Designing a minibinder against a bacterial DUF4286 family protein

Target sequence: MIIYEVNLTVNNSVAEQYEKWLTDHIREMLSFEGFISADWYEVEGSESNKSVWSIHYRLKNRESLENYFREHAQRMRQEGLRRFAGKFSAHRRILLQKENLAAEA

Starting minibinder, 67 residues: EEELAYFFLGMDDEEKRGIMAFLQEAFEATEDEEERRRIERMMEEIMRALEAFWELEDEMLLRALQQ

Modelled complex:
Amino acid sequence: MIIYEVNLTVNNSVAEQYEKWLTDHIREMLSFEGFISADWYEVEGSESNKSVWSIHYRLKNRESLENYFREHAQRMRQEGLRRFAGKFSAHRRILLQKENLAAEA
Amino acid sequence: EEELAYFFLGMDDEEKRGIMAFLQEAFEATEDEEERRRIERMMEEIMRALEAFWELEDEMLLRALQQ
């Protein structure tokens, strides 16, 4: 299981519109094979004129991510660019869980 | 045509996105059909340059995952 992390910096001038679009965008992402869930975080301490979000997509395995990059990623990114070109940026990385440490009960 | 594609490939990612936004506004504002077609070709070239960049970025992410 892997996390595909997408970090978004969005100009506040379009943040409300972007958020509505992003909700539907994430739902479409979750329709692709091997996508299990998405956690959507707001990042505190951002610049005064920007909203910063981090989306953690949980995927079954590496092959699911490879398939997404090959089959869907270009189209999905084009959709955001066509609507919000110049008003957002995206930064992507992959997270592998090293450990799951829990508080003792 | 090739020269235009080379020009867009030489820009960084943020510059390409800014030019795309400008071209989209210009496309909506112009009524001249030939000008609209010229703007559409420019947007297509920038999109191709962005797609090439995205493919490279995806390859780098997947390579890091193999380590």

The site combined target helices (R62 to R82), a loop (A85 to K87) and strand residues (F88 to I94), placing nonpolar patches such as F69, L81 and I94 among several arginines. The binder met it with its second and third helices. All structures and outcomes here are model predictions, and experiments might show different effects. Mutations always refer to the binder, and each candidate was built from and compared with the working design, the best one so far.

1. The first candidate combined E55D and L62Q. E55 grazed target Q74, while L62 lay against target R62, L65, E66 and F69 and made a backbone hydrogen bond to R62. The candidate ranked lower and had no reliable binding pose. A polar amide may suit that partly nonpolar pocket poorly, though the shorter acid at 55 could also have contributed.

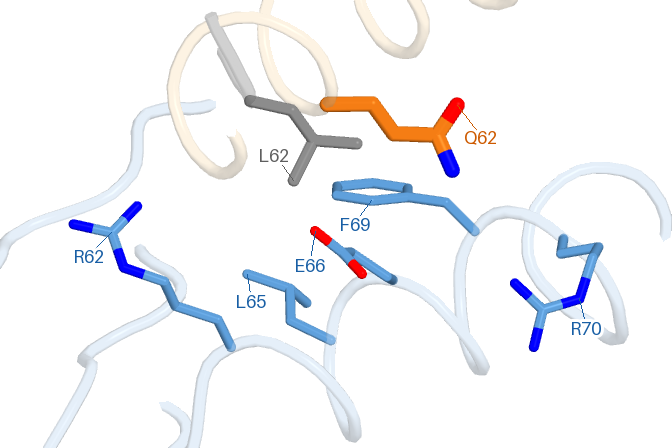
L62Q near target R62, L65, E66 and F69, with the old side chain in gray, the new one in orange and target residues in blue. These views use one predicted model apiece and draw its polar contacts as dashes; the text counts only contacts that most of the models share.

2. L50I branched a side chain that rested on target L81, and L62Y put an aromatic ring into the pocket beside target F69. Predicted affinity was far lower, and the binder could not be placed with confidence. Tyrosine may have been too bulky, and isoleucine is less at home in a helix than leucine.

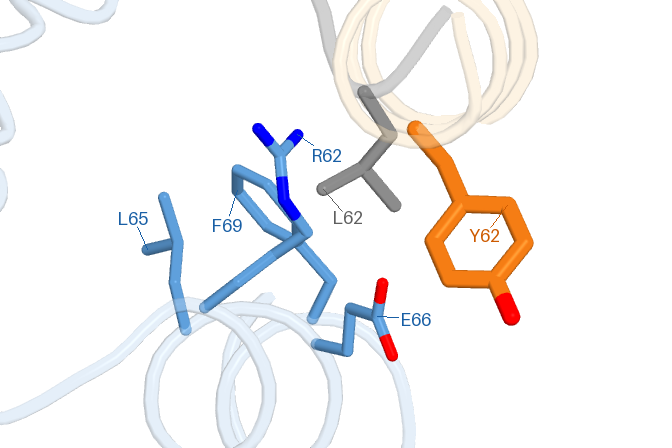
L62Y with target R62, L65, E66 and F69.

3. L62E and Q66E introduced acids at two positions that both touched target R62. The pair was computed to be strongly unfavorable, with no dependable pose. Although an arginine nearby might seem to invite acids, E62 would also have faced target F69 and the like charge of target E66.

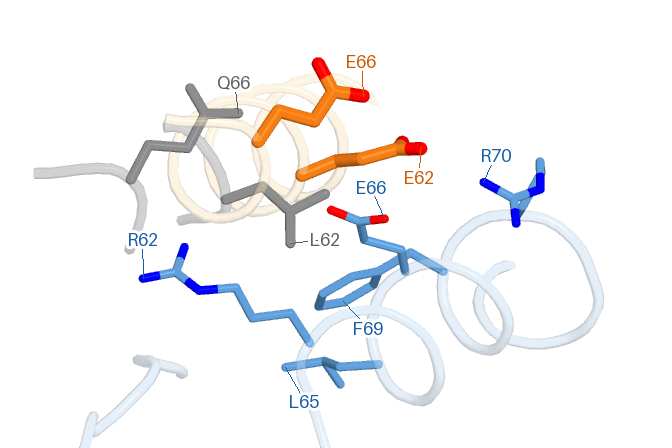
L62E and Q66E with target R62, L65, E66 and F69.

4. Q24R replaced a hydrogen bond partner of the target R82 backbone, and M47A trimmed a side chain lying on target Q78 and L81. This candidate underperformed badly in silico, and its placement was uncertain. Plausibly, alanine left L81 less covered while the new arginine brought positive charge toward R82.

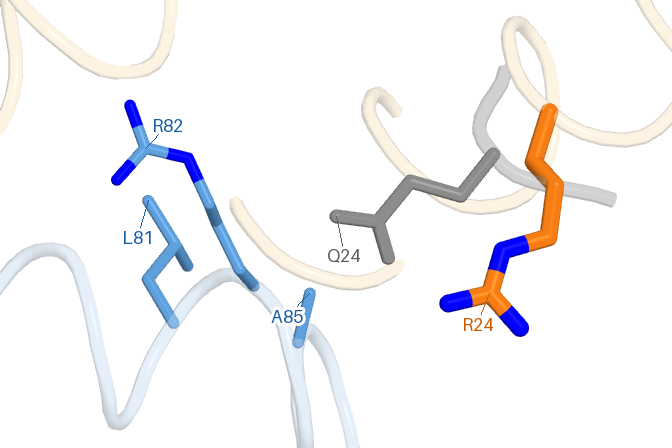
Q24R laid onto the earlier design's pose, near target L81, R82 and A85.

5. Next came E51M and L61W. E51 had hydrogen-bonded to target Q74 and Q78, and L61 had lain along target R92, R93 and I94. The candidate ranked far higher and became the working design. In a shifted pose, M51 spread over target Q74, R77, Q78 and L81, and W61 rested on R93 and I94. Binder R17 moved from target L81 and R92 toward G86 and K50, and binder M20 also left L81. Burying more nonpolar surface probably helped, but neither mutation was tested alone.

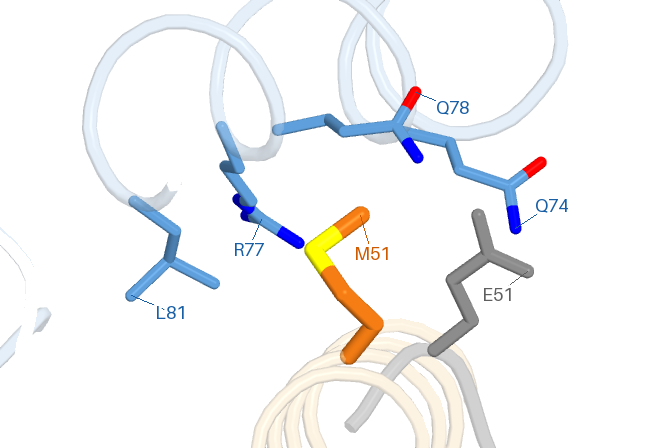
E51M with target Q74, R77, Q78 and L81.

6. L50F and L62F enlarged two leucines, the first touching target L81 and the second target E66 and F69. They were predicted to be highly deleterious, and no trustworthy pose emerged. Both mutations preserved hydrophobicity, so the shape or size of a ring was the likelier problem.

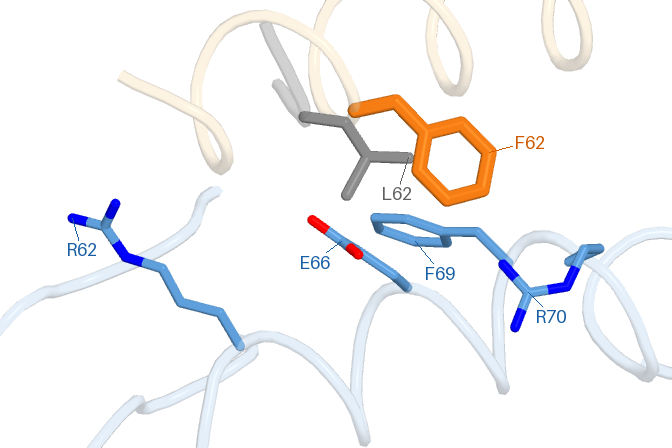
L62F with target R62, E66, F69 and R70.

7. E14Q neutralized an acid at the fringe of target K50, and W54F shrank a ring that contacted target R77, L81 and R92. The result ranked much lower, without a well-defined complex. Tryptophan's broad face suits the flat ends and long stems of arginines, and phenylalanine may have been too small to span them.

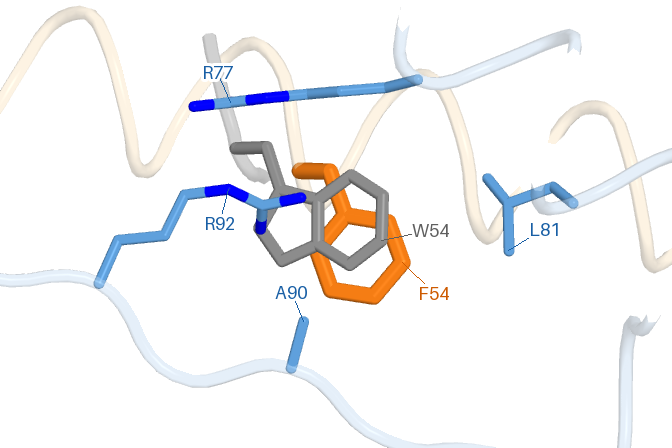
W54F with target R77, L81, A90 and R92.

8. D13E and D58E each lengthened an acid by one carbon. D13 brushed target S89, A90 and H91, whereas D58 touched target F69 and formed a salt bridge with R77. Predicted affinity fell steeply, and the pose became unreliable. Since charge was unchanged, the reach of one or both side chains presumably mattered.

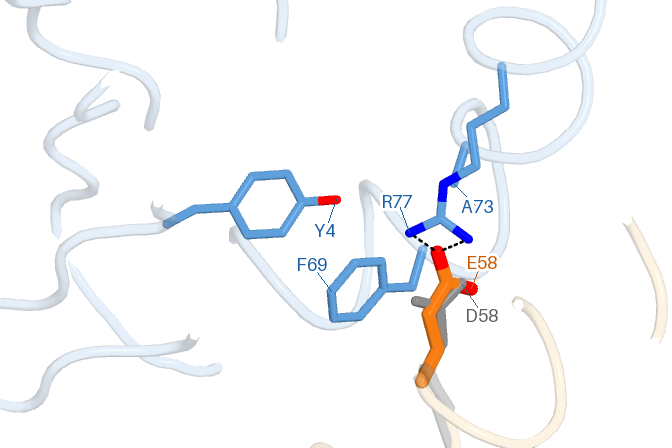
D58E with target Y4, F69, A73 and R77.

9. E59K reversed a charge that had no lasting target contact, and L62A cut back the leucine beside target E66 and F69. This candidate underperformed in silico. Neither new residue held on to the target, and contacts from binder W61 to target R93 and binder Q66 to target R62 disappeared. Alanine was probably too short for the pocket, although added positive charge may also have been unwelcome near this arginine-rich site.

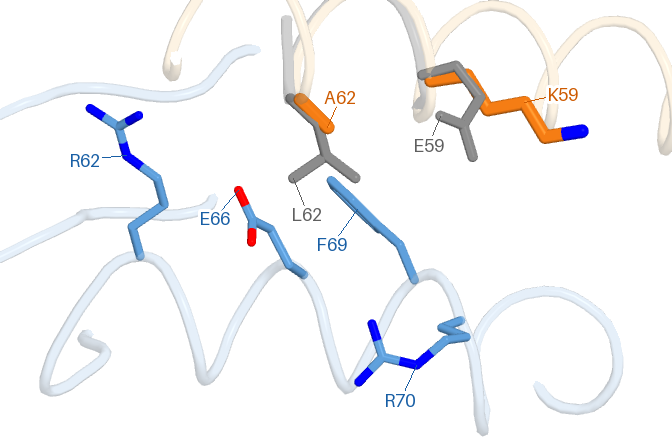
L62A and E59K with target R62, E66, F69 and R70.

10. E59L changed the same noncontacting position, while L65H replaced a leucine nestled among target R62, I94 and L96. The combination was computed to be very unfavorable. L59 stayed clear of the target, H65 kept only R62, and binder W61 left target R93 for R62, L65 and E66. Binder Q66 again lost its contact. The more polar histidine seemed a poor partner for I94 and L96.

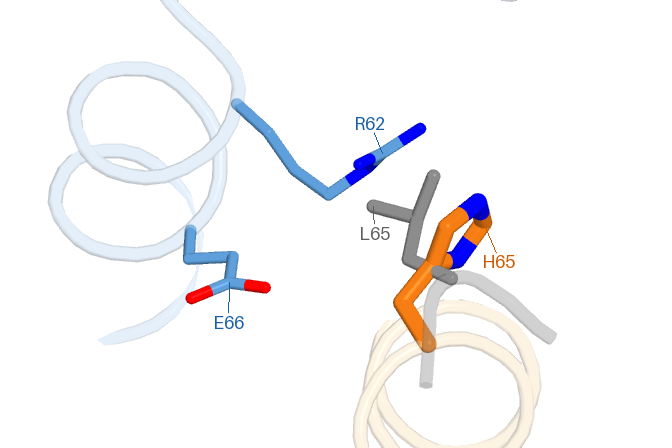
L65H near target R62 and E66, with the old binder laid onto the new pose.

11. D13E, at the edge of target S89 to H91, was now paired with E59Q, away from the interface. The candidate ranked far lower. E13 reached target A90 and Q59 found no steady partner, while binder W61 lost target R93 and binder Q66 lost target R62. These contacts hardly explained so large a drop. The same losses had accompanied each replacement of E59, hinting that its charge mattered indirectly.

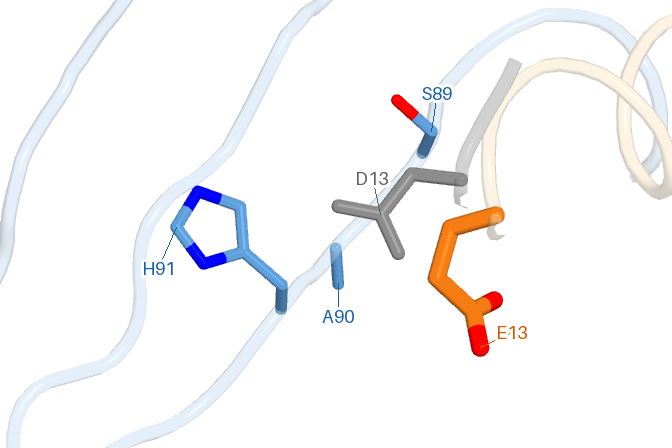
D13E with target S89, A90 and H91.

12. A21R put a long cation where alanine sat against target G86, and D58V removed the acid that touched target F69 and paired with R77. Together they were predicted to be severely deleterious, leaving no credible pose. Read alongside D58E, this suggested that position 58 needed both the charge and the length of aspartate, though arginine may also have crowded the loop.

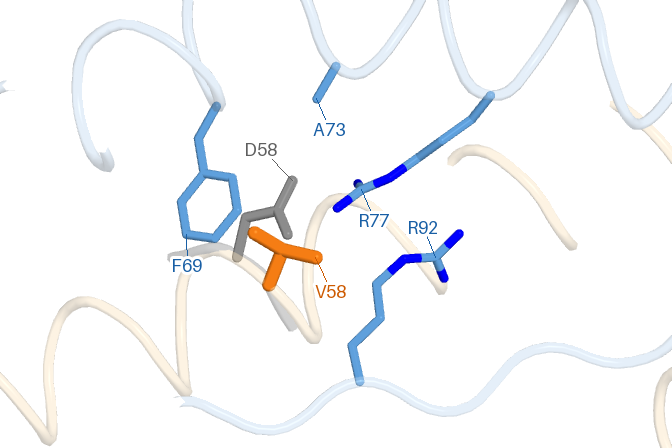
D58V laid onto the earlier design's pose, near target F69, A73, R77 and R92.

13. R17F and M20L altered the second helix. R17 had touched target G86 and F88 and hydrogen-bonded to the G86 backbone, but lay near the like charge of target K50; M20 had covered target A85 and G86. The candidate outperformed the working design in silico and replaced it. F17 settled on target F88, S89 and A90, while L20 only skimmed L81 and G86. Binder E28 gained a salt bridge with target K87, and binder M43 reached target A85. Trading a repelled charge for a ring against the strand was a plausible cause, though the share due to M20L was unknown.

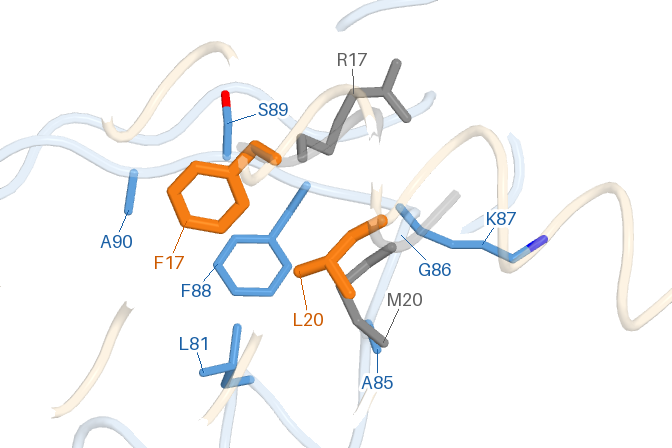
R17F and M20L with target L81, A85, G86, F88, S89 and A90.

14. L50I was tried with M51W. L50 now only grazed target L81, while M51 spanned target Q74, R77, Q78 and L81. Predicted affinity was much lower. I50 did meet L81, but W51 retained only Q78, and both the binder M43 contact and the L62 and Q66 links to target R62 weakened or vanished. A rigid ring apparently could not follow the surface as flexible methionine had.

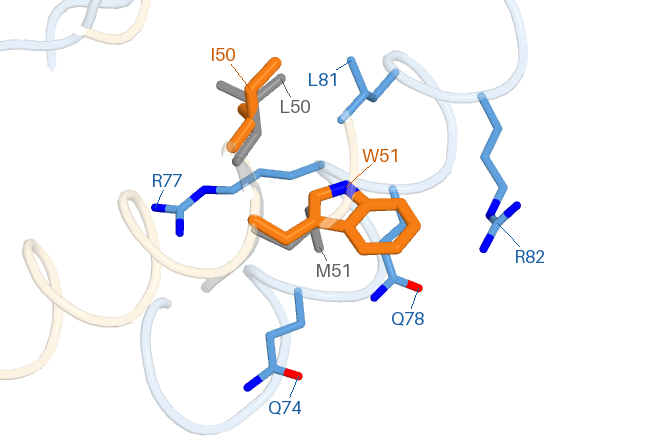
M51W and L50I with target Q74, R77, Q78, L81 and R82.

15. L20F and E55D changed two residues with only glancing contacts, L20 at target L81 and G86 and E55 at target Q74. The pair was computed to be markedly unfavorable. Yet F20 reached target A85, D55 hydrogen-bonded to Q74, and binder D13, M47 and E57 gained target H91, R82 and R92, respectively. Binder M51 lost target R77, but the contacts did not readily account for the outcome.

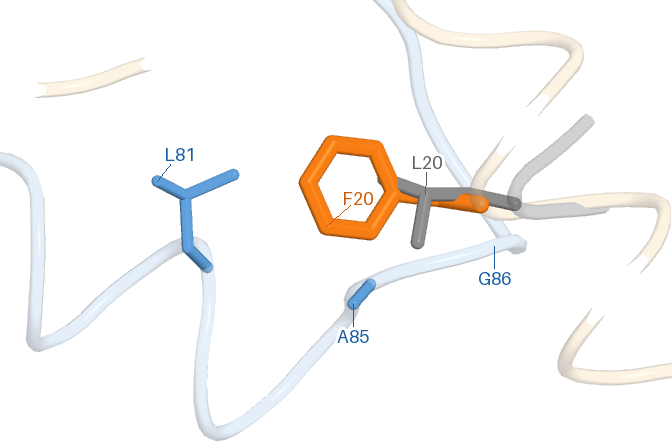
L20F with target L81, A85 and G86.

16. L9S, in the first helix, and D13N, in the second, replaced residues that had no persistent target contact at this stage. They were predicted to be beneficial and were carried forward. S9 remained off the target, while N13 hydrogen-bonded to the backbone of target A90. Binder L20 took over target A85 from M43, and binder W54 and E57 engaged target R92 through a backbone hydrogen bond and a salt bridge. Unlike aspartate or glutamate, asparagine can donate a side-chain hydrogen bond, which may explain its fit, although L9S could have helped indirectly.

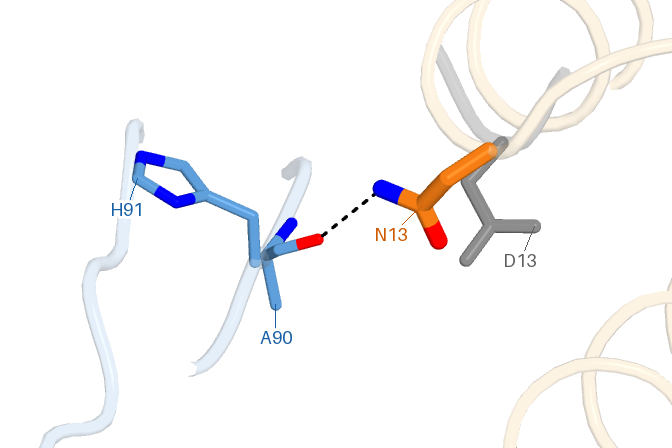
D13N with target A90 and H91.

17. L50F was combined with L62Q, changing one leucine that brushed target L81 and another seated against target R62, E66 and F69. The candidate ranked far lower and lacked a convincing pose. Both mutations had appeared in lower-ranking pairs before, consistent with a preference for leucine at either position or both.

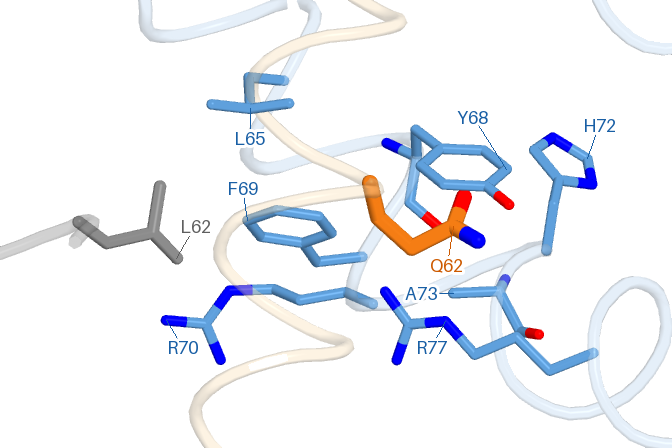
L62Q laid onto the earlier design's pose, near target L65, Y68, F69 and R70.

18. E57S removed the acid paired with target R92, and L62F again put a ring in place of the leucine at target R62, E66 and F69. This candidate underperformed by a wide margin in silico, with its binding mode unresolved. Losing the salt bridge and overfilling the pocket were both reasonable explanations.

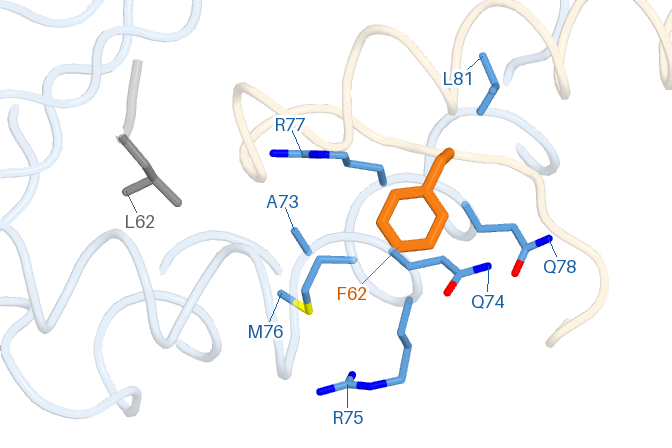
L62F laid onto the earlier design's pose, near target A73, Q74, R77 and Q78.

Candidate 16 was the best overall. It carried L9S, D13N, R17F, M20L, E51M and L61W, ranked far higher than the starting design and had a confidently predicted interface.

Final sequence: EEELAYFFSGMDNEEKFGILAFLQEAFEATEDEEERRRIERMMEEIMRALMAFWELEDEMWLRALQQ

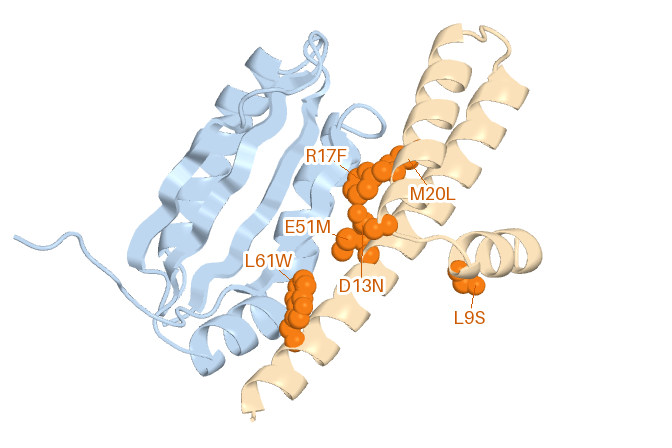
The final complex, with the target in pale blue, the binder in pale orange and side chains that differ from the start as orange spheres.

The predictions favored a mostly nonpolar face on the third helix, with acids placed to meet the target's arginines. Flexible M47 and M51 and the broad ring of W54 covered target L81 and its neighbors, W61 lay against target F69, R92 and I94, and leucines at 62 and 65 served the patch around target R62, F69 and L96. The short acid D58 paired with target R77 and R92, and E57 with R92. On the second helix, the favored arrangement was a hydrogen bond donor at 13 for the target A90 backbone, an aromatic at 17 against F88 to A90, modest side chains at 20 and 21 beside the loop, and an acid at 28 for K87.

Because mutations came in pairs, the preferences at single positions remained inferences. The predictions argued most consistently against replacing L62, whether with a smaller, polar or aromatic residue. They also disfavored changing L50, D58 or E59, adding rings at 20 or 51, shrinking 47 or 54, and bringing more positive charge toward this already basic surface.